# A helical minibinder against a Burkholderiales heme oxygenase

The target was a heme oxygenase from Burkholderiales, a member of the enzyme family that cleaves heme.

Target sequence: MTHGSLLQPSPVKGASQFRGHALQVLRLATVPFHTQLDAHAAMRRLQEPDCSAADLKLALLSLQRPVQLIEQALDAHGCDLSQALGVPTQPWSDWLREDLHQLASVEVPPVPELSMRPSGLATGMIDCLGLQYVMMGSTFGATFLADQLARSGDERVRASRYFQLVGSLRIHFQGWSHTLNGLLYSQHELDCMAKAACRAFSLFIDALPERP

The site was mostly helical, with an aromatic stretch formed by target F140, F144 and F173. Polar and charged residues lay around it, including R27, D38, R44, E48, D147 and H178.

The starting binder had 63 residues and two helices, with helix 2 supplying most of the interface.

Starting sequence: MSEREEIIEKLEEIIKELNKIVDELTELAKKAPGDVRVRLMSIARFLAFIAVELQSIVWDLKE

Co-folded model of the target and the binder:
């Protein structure tokens, strides 16, 4: 074996490293995707007082595969959301499955199939931080949607739990983001993190039906 | 009071006002018609993200 030790390259001398920039880099890179997702017809239906059980089921079906893929990518690198949050949590995809089970009798059109594999979302820890950002950021929208859905005239919509459960995790975002921002990153690592976050957003966008 | 402490105090005040604005926009969005509701919620969410970023700066200044 080589020289009696594993190869351990030293950091490149003079390479710039950054603290305190990750949140800004991620936000600036993802704003267009975030705006596109918010404006999508299926997501807008969830904000209306007349949101139907079919509207809800279609949105939940659209979220199911992206959430599963992101969770699988995070698990593959030991970066699951329970670790990111600092508290035990179930897979978010289990909450989606439970809601969809309760809506099993509701008819909706099929959602787009996704060809992305978990390995295409993340190839290492830095990419996982980008994926975590997207999931952790989704807790903000979830609190609003949960409040809206809880006021529905439709009992099946009121009974749904996914957005309520995800929204309940919003309180952990500040601690997670402070930890993220407190670490040193190269410019290349910041770029990779941002690109991974954009891939995750694109996955959610691609999973939505073309029209409600 | 040092300049650093003055910056911290001003930032904490700004964060407090931002969170108040976020709450107000969220309540207005609940009453707003469709397209305006979506736009108000989008703005409120981005302001909430900015408040979190400012809090991170406050914590860095205190360390």
């Amino acid at each position: 074996m080589t020289h009696g030790s594993l190869l351990q390259p030293s950091p490149v001398k003079g390479a710039s490293q950054f603290r305190g920039h990750a949140l800004q880099v991620l936000r600036l890179a993802t704003v267009p995707f975030h705006t596109q997702l918010d404006a999508h017809a299926a997501m807008r239906r969830l904000q209306e007082p007349d949101c139907s059980a079919a509207d809800l089921k279609l949105a939940l079906l659209s979220l199911q595969r992206p959430v599963q893929l992101i969770e699988q990518a995070l698990d593959a690198h030991g970066c699951d959301l329970s670790q990111a949050l600092g508290v035990p949590t179930q897979p978010w995809s289990d909450w989606l499955r439970e809601d969809l089970h309760q809506l099993a009798s509701v008819e909706v059109p099929p959602v787009p199939e996704l060809s992305m594999r978990p390995s295409g979302l993340a190839t290492g820890m830095i990419d996982c931080l980008g994926l975590q950002y997207v999931m952790m950021g989704s807790t903000f929208g979830a609190t609003f949607l949960a409040d809206q859905l809880a006021r529905s005239g439709d009992e099946r919509v009121r009974a749904s739990r996914y957005f309520q459960l995800v929204g309940s995790l919003r309180i952990h975002f500040q601690g997670w983001s402070h930890t993220l921002n407190g670490l040193l990153y190269s410019q290349h690592e910041l770029d990779c993190m941002a690109k991974a976050a954009c891939r995750a957003f694109s996955l959610f966008i691609d999973a939505l039906p073309e029209r409600p | 009071m040092s300049e650093r402490e003055e910056i911290i105090e001003k930032l904490e005040e700004i964060i407090k006002e931002l969170n108040k604005i976020v709450d107000e926009l969220t309540e207005l969005a609940k009453k707003a018609p469709g397209d305006v509701r979506v736009r108000l919620m989008s703005i409120a969410r981005f302001l909430a993200f900015i408040a979190v970023e400012l809090q991170s700066i406050v914590w860095d200044l205190k360390e």

All structures and outcomes described here were computed, so statements about binding are predictions rather than measurements. Each step was compared with the parent, meaning the top-ranked design at that point. Substitutions always refer to the binder.

## The F144 patch and the end of helix 2

The first step was T26→Y in helix 1, where the threonine only grazed target F144. Predicted binding was improved, and the variant became the parent. The tyrosine rested against F144, and binder K30 no longer lay near the similarly charged target R151. Binder V38 and M41 also gained contact with target A39 and Q47, respectively. The longer aromatic side chain probably bridged a gap that threonine left open.

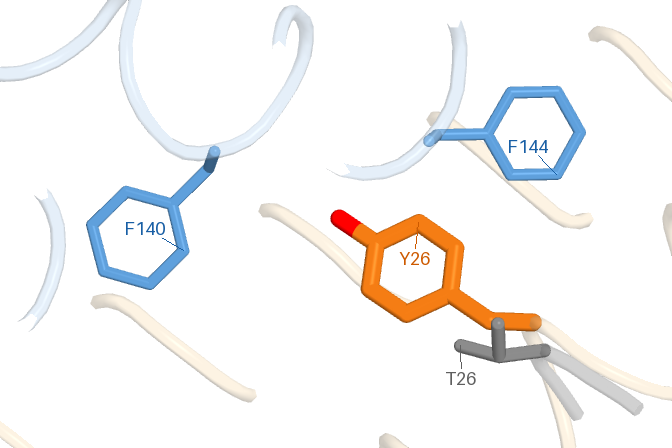
T26→Y beside target F140 and F144, with the old side chain in gray, the new one in orange and target residues in blue. In every panel, a dashed line is a polar contact in that particular model; some don't hold up in repeat predictions, and the text doesn't count them.

Near the end of helix 2, D60→Q replaced an aspartate that had marginal contact with target H178. The design ranked worse and was dropped. The glutamine only brushed target R19 and G20. Binder E63 gained a salt bridge to R19, the hydrogen bond from binder S56 moved from target H178 to N181, and binder V38 lost target A39. Removing a negative charge near R19 may have been costly, although the contacts did not establish this.

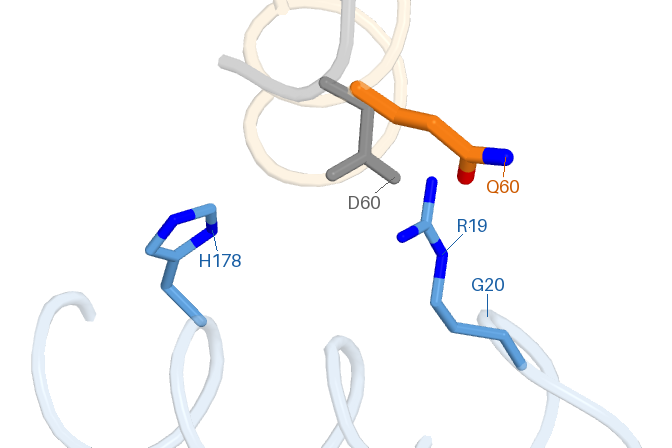
D60→Q near target R19, G20 and H178.

Y26→M exchanged the ring lying against target F144 for a flexible hydrophobic chain. The result was a poorer predicted binder, so tyrosine stayed. Methionine still reached F144, but binder K30 lost its own contact with that ring and again approached target R151. Hydrophobicity alone thus seemed insufficient, and the broad, rigid ring may have suited this surface better.

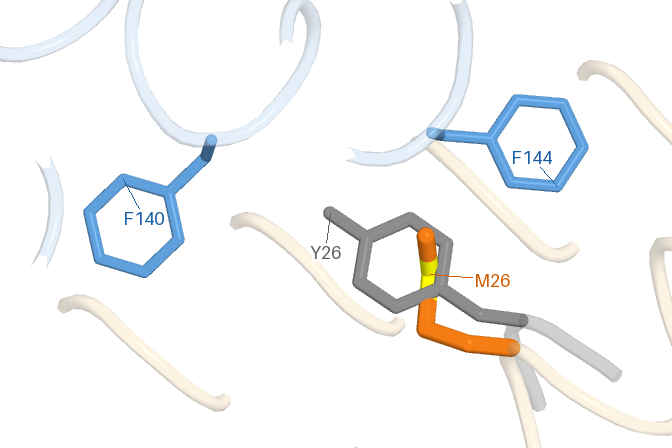
Y26→M beside target F140 and F144.

## The surface around F140

R45→I, in helix 2, removed an arginine that leaned on target H34 and formed a salt bridge with target D38. Predicted binding was essentially unchanged, and the parent was kept. The isoleucine gave up both interactions and touched target F140 instead. Either the new nonpolar contact compensated, or the salt bridge was worth little, as is common when charged groups must shed water to pair.

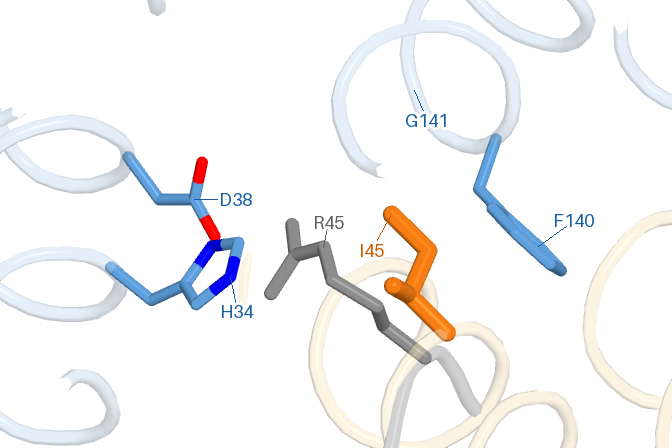
R45→I among target H34, D38, F140 and G141.

One helical turn further along, A48→W replaced an alanine that contacted only target F140. Predicted binding was greatly improved, and the substitution was carried forward. The tryptophan kept F140 and extended to target R170 and F173. In helix 1, binder V22 now met F140, while Y26 lay against target T143 and hydrogen-bonded to its backbone. A few contacts were lost, including that of binder F49 with F140. The large indole most likely filled space between the target's aromatic rings, burying nonpolar surface and perhaps seating helix 1 more closely.

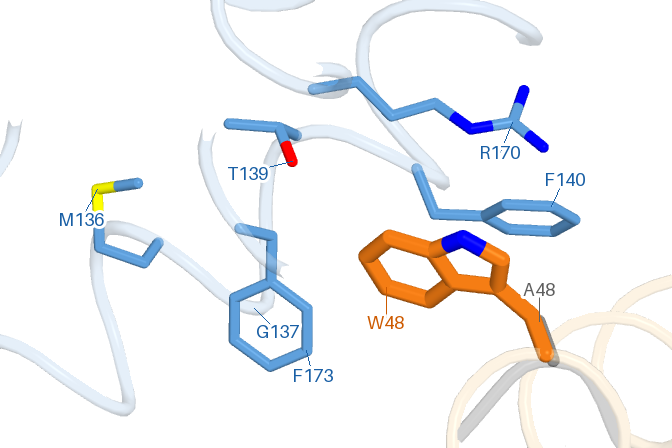
A48→W among target M136, G137, T139, F140, R170 and F173.

## The ends of the binder

E9→K reversed a charge early in helix 1, at a residue with no persistent target contact. The substitution was predicted to be neutral and was not retained. The lysine also stayed clear of the target, presumably too distant for its charge to matter.

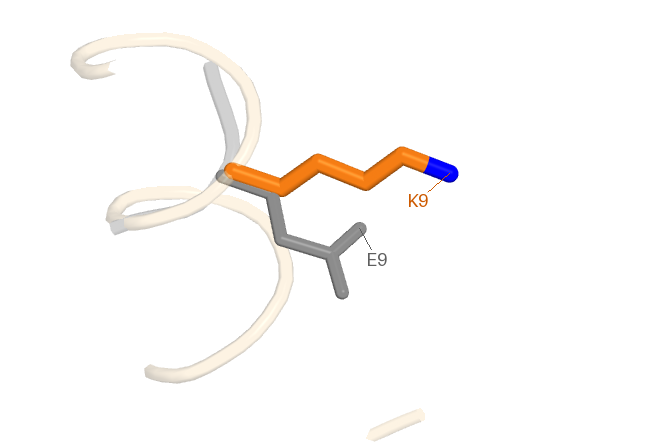
E9→K, with no target residue near enough to be drawn.

E63→R reversed the charge of the final residue, which likewise had no lasting partner in the parent. The variant ranked level with the parent and was set aside. The arginine came near target R19, a potentially repulsive pairing, and binder K30 lost its salt bridge with target D147. A mobile chain end can probably accommodate such a charge at little cost.

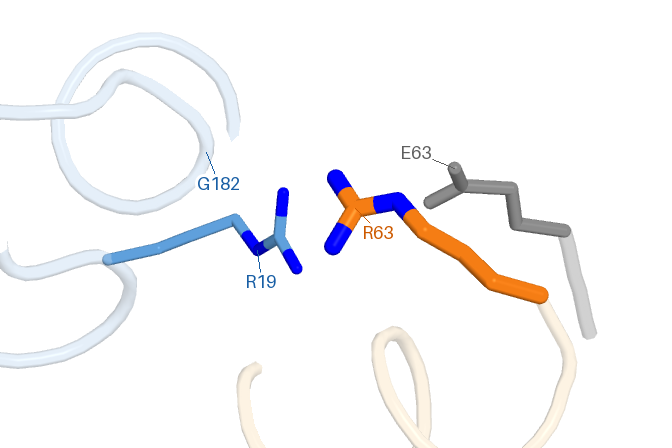
E63→R near target R19 and G182.

## The first half of helix 2

S42→Y enlarged a serine that made only glancing contact with target D38. Predicted binding was reduced, and serine was kept. The tyrosine reached target V31, but binder V38 lost contact with D38. The ring may have crowded this edge of the site, giving up a closer fit for its new contact.

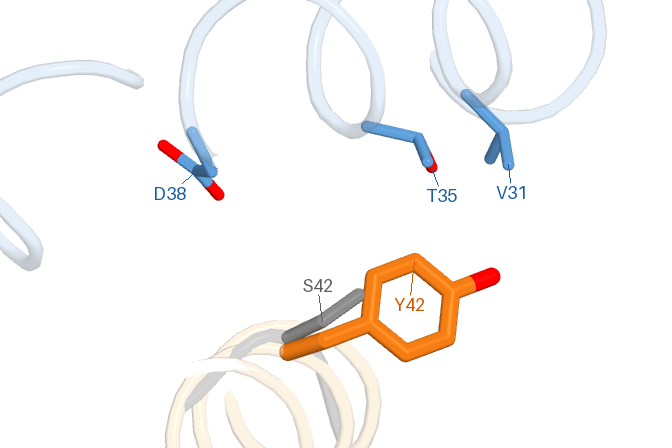
S42→Y beside target V31, T35 and D38.

The next step combined M41→L/D60→E. The methionine had touched target F140 and F144, while the aspartate skimmed target H178. Together they left predicted binding about the same, and neither was adopted. Leucine kept F144 but not F140, and glutamate remained at the fringe of H178. Both preserved the chemical character of the original residue, which may explain the tolerance, though their separate effects were unknown.

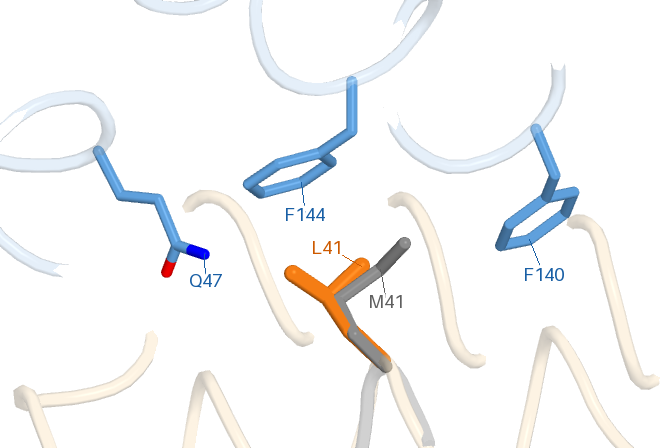
M41→L beside target Q47, F140 and F144.

R45→A cut back the arginine, which in this parent contacted target H34 and F140 and paired with D38. The predicted effect was neutral, so the parent stood. Alanine retained only F140. Binder Y26 also gained F140, and binder F49 traded target R27 for Y133. Together with the isoleucine result, this suggested that the salt bridge to D38 was dispensable.

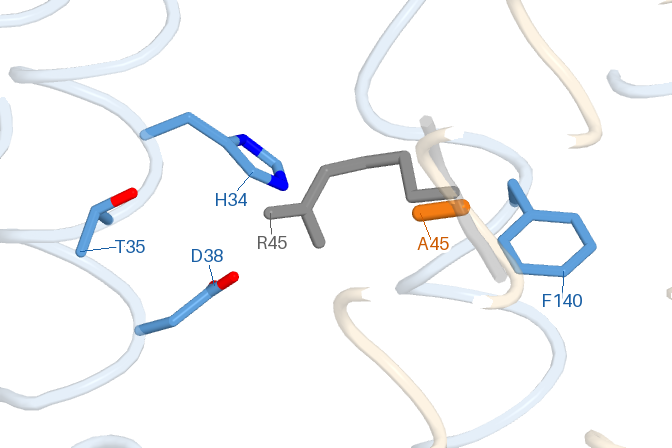
R45→A among target H34, T35, D38 and F140.

## The second half of helix 2

W48→F/S56→D altered both the tryptophan lying against target F140, R170 and F173 and a serine hydrogen-bonded to target H178. The pair was predicted to be deleterious and was discarded. Phenylalanine kept the same partners, while aspartate hydrogen-bonded to both H178 and N181, so the contacts offered no evident explanation. The smaller ring may have filled the space less well, or the carboxylate may have been costly to bury, but neither substitution was tested alone.

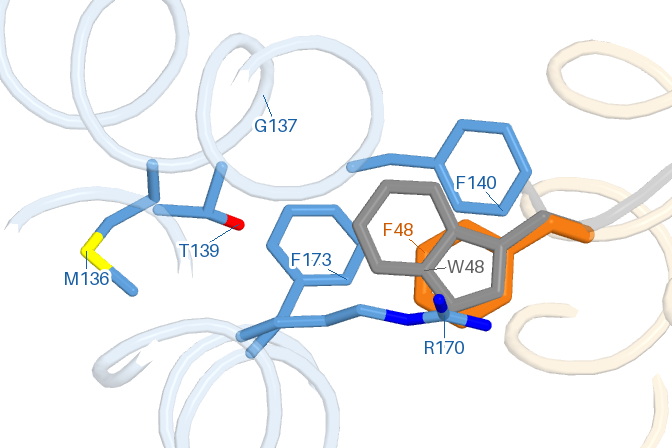
W48→F among target M136, G137, T139, F140, R170 and F173.

S56→I replaced the same serine, and its bond to target H178, with a branched nonpolar side chain. Predicted binding was unchanged, and serine remained. The isoleucine nestled against target S177 and H178. Binder V52 and E53 gained target Q174 and Q24, respectively, while binder I50 and E53 lost close packing with target R27. These gains and losses may have roughly cancelled.

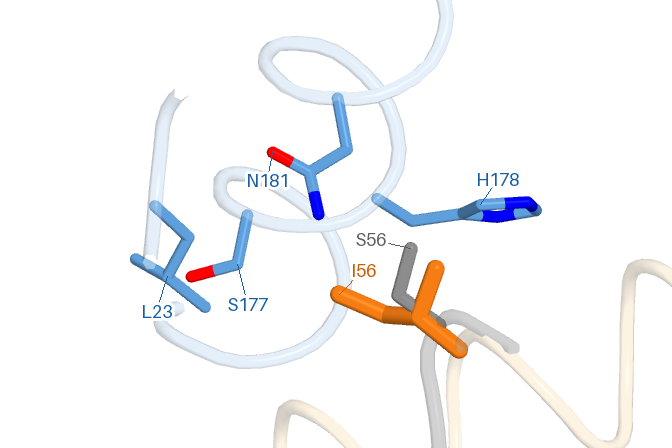
S56→I near target L23, S177, H178 and N181.

In F46→N/E63→I, the phenylalanine had rested on target R27, and the terminal glutamate had no regular contact. This variant ranked better and became the parent, with both substitutions carried forward. The asparagine only lightly met target R27 and V31, the isoleucine stayed off the target, and binder E53 gained contact with target Q24. Removing the ring may have let this part of helix 2 settle around R27. However, the contacts explained little, and neither substitution could be credited individually.

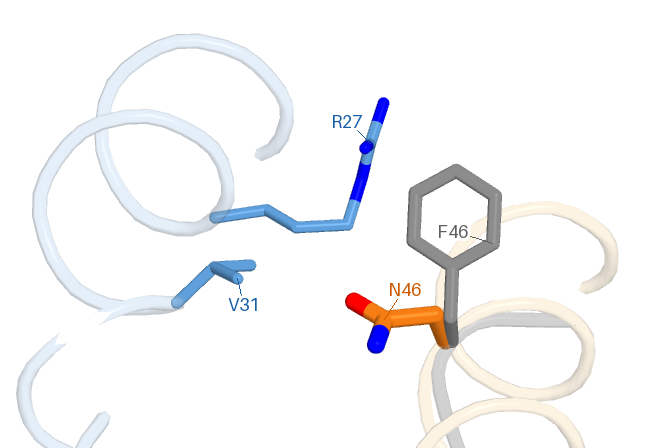
F46→N beside target R27 and V31.

S56→F put a ring in place of the serine, which now hydrogen-bonded to target N181. It gave a poorer predicted binder and was not kept. Like isoleucine, phenylalanine contacted target S177 and H178. Binder V52 gained target L23, but binder F49 lost target H34 and binder Q55 lost target Q174. Since isoleucine had been tolerated, the ring's bulk was a likelier cause than the missing hydrogen bond.

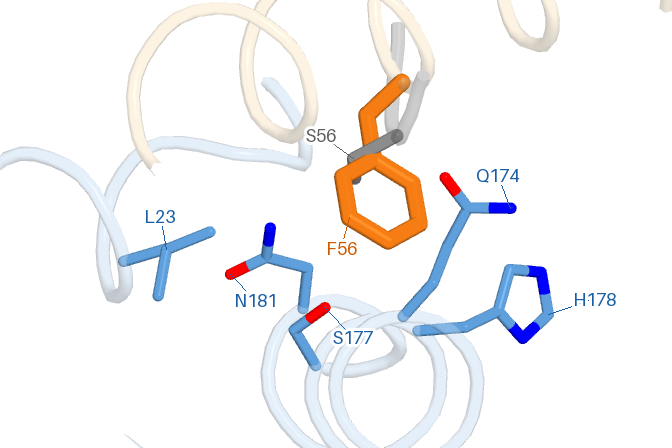
S56→F near target L23, Q174, S177, H178 and N181.

## The surface around R27

E53→S shortened a glutamate that lay along target L23, Q24 and R27 and formed a salt bridge with R27. The design ranked worse, and glutamate was retained. Serine scarcely reached L23. Binder I50 lost R27, and binder F49 lost target H34 and G137 while gaining Y133. New contacts between binder S56 and target H178 evidently did not compensate. The glutamate's length and charge probably both helped to hold helix 2 in place.

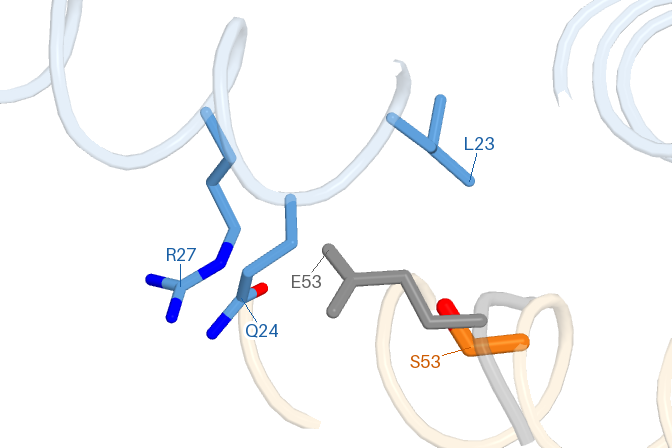
E53→S beside target L23, Q24 and R27.

F49→M/W59→L replaced two aromatic residues. The phenylalanine had contacted target R27, H34, G137 and F173, and the tryptophan target Q174 and H178. Predicted binding was little changed, and the parent was kept. Methionine exchanged H34 for target Y133 and held the other partners, while leucine kept only H178. Binder R37 also gained a hydrogen bond to the backbone of target Q47. Sizeable nonpolar side chains therefore seemed adequate here, at least in this combination.

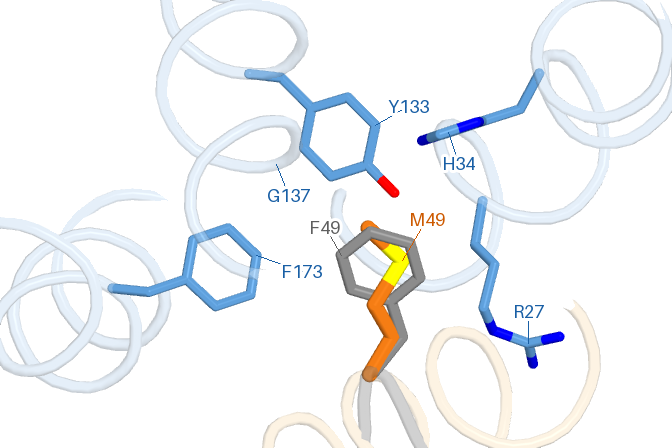
F49→M among target R27, H34, Y133, G137 and F173.

E53→K reversed the charge of the glutamate that touched target L23 and Q24 and paired with R27. The substitution was predicted to be strongly deleterious and was discarded. The complex could not be modelled reliably, so no new contacts could be assigned. Repulsion between lysine and R27 was the likely cause, consistent with the smaller penalty when serine removed the charge without reversing it.

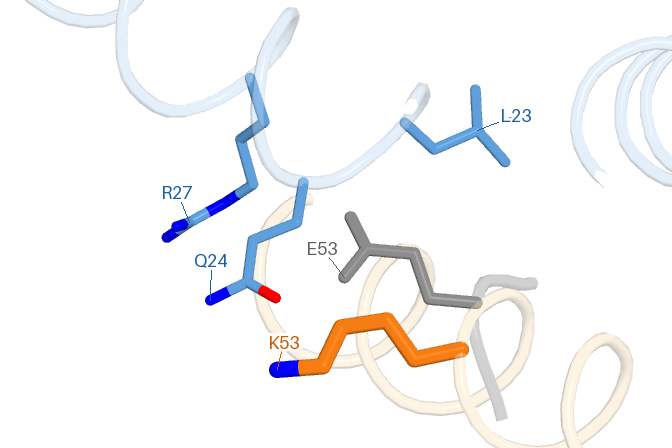
E53→K beside target L23, Q24 and R27.

## The complete interface

The best design carried T26→Y/F46→N/A48→W/E63→I. It ranked far better than the starting binder, and its interface was predicted with confidence.

Final sequence: MSEREEIIEKLEEIIKELNKIVDELYELAKKAPGDVRVRLMSIARNLWFIAVELQSIVWDLKI

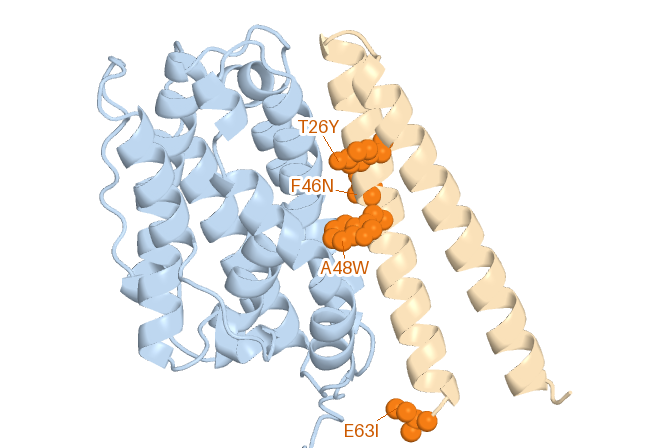
The final complex, with the target in pale blue, the binder in pale orange and side chains that differ from the start as orange spheres.

The predictions favored large aromatic side chains against the target's aromatic stretch. Tryptophan at binder position 48 spanned target F140, R170 and F173. Tyrosine at 26 covered target F140, T143 and F144, and in the final model it also hydrogen-bonded to the target backbone and D147, which methionine's side chain could not do in the same way. The other clear preference was glutamate at binder position 53, opposite target R27.

Binder positions 41, 49 and 59 accepted other nonpolar residues in the pairs tested, and position 45 did not need its salt bridge. Asparagine at 46 was favored together with isoleucine at 63. Salt bridges from binder K30, D35 and R37 to target D147, R44 and E48 bordered the interface, but these positions were never varied.

The predictions argued against bulky rings at binder positions 42 and 56, against trading the acid at 60 for glutamine, and against serine at 53. Above all, they disfavored a positive charge at position 53, facing target R27.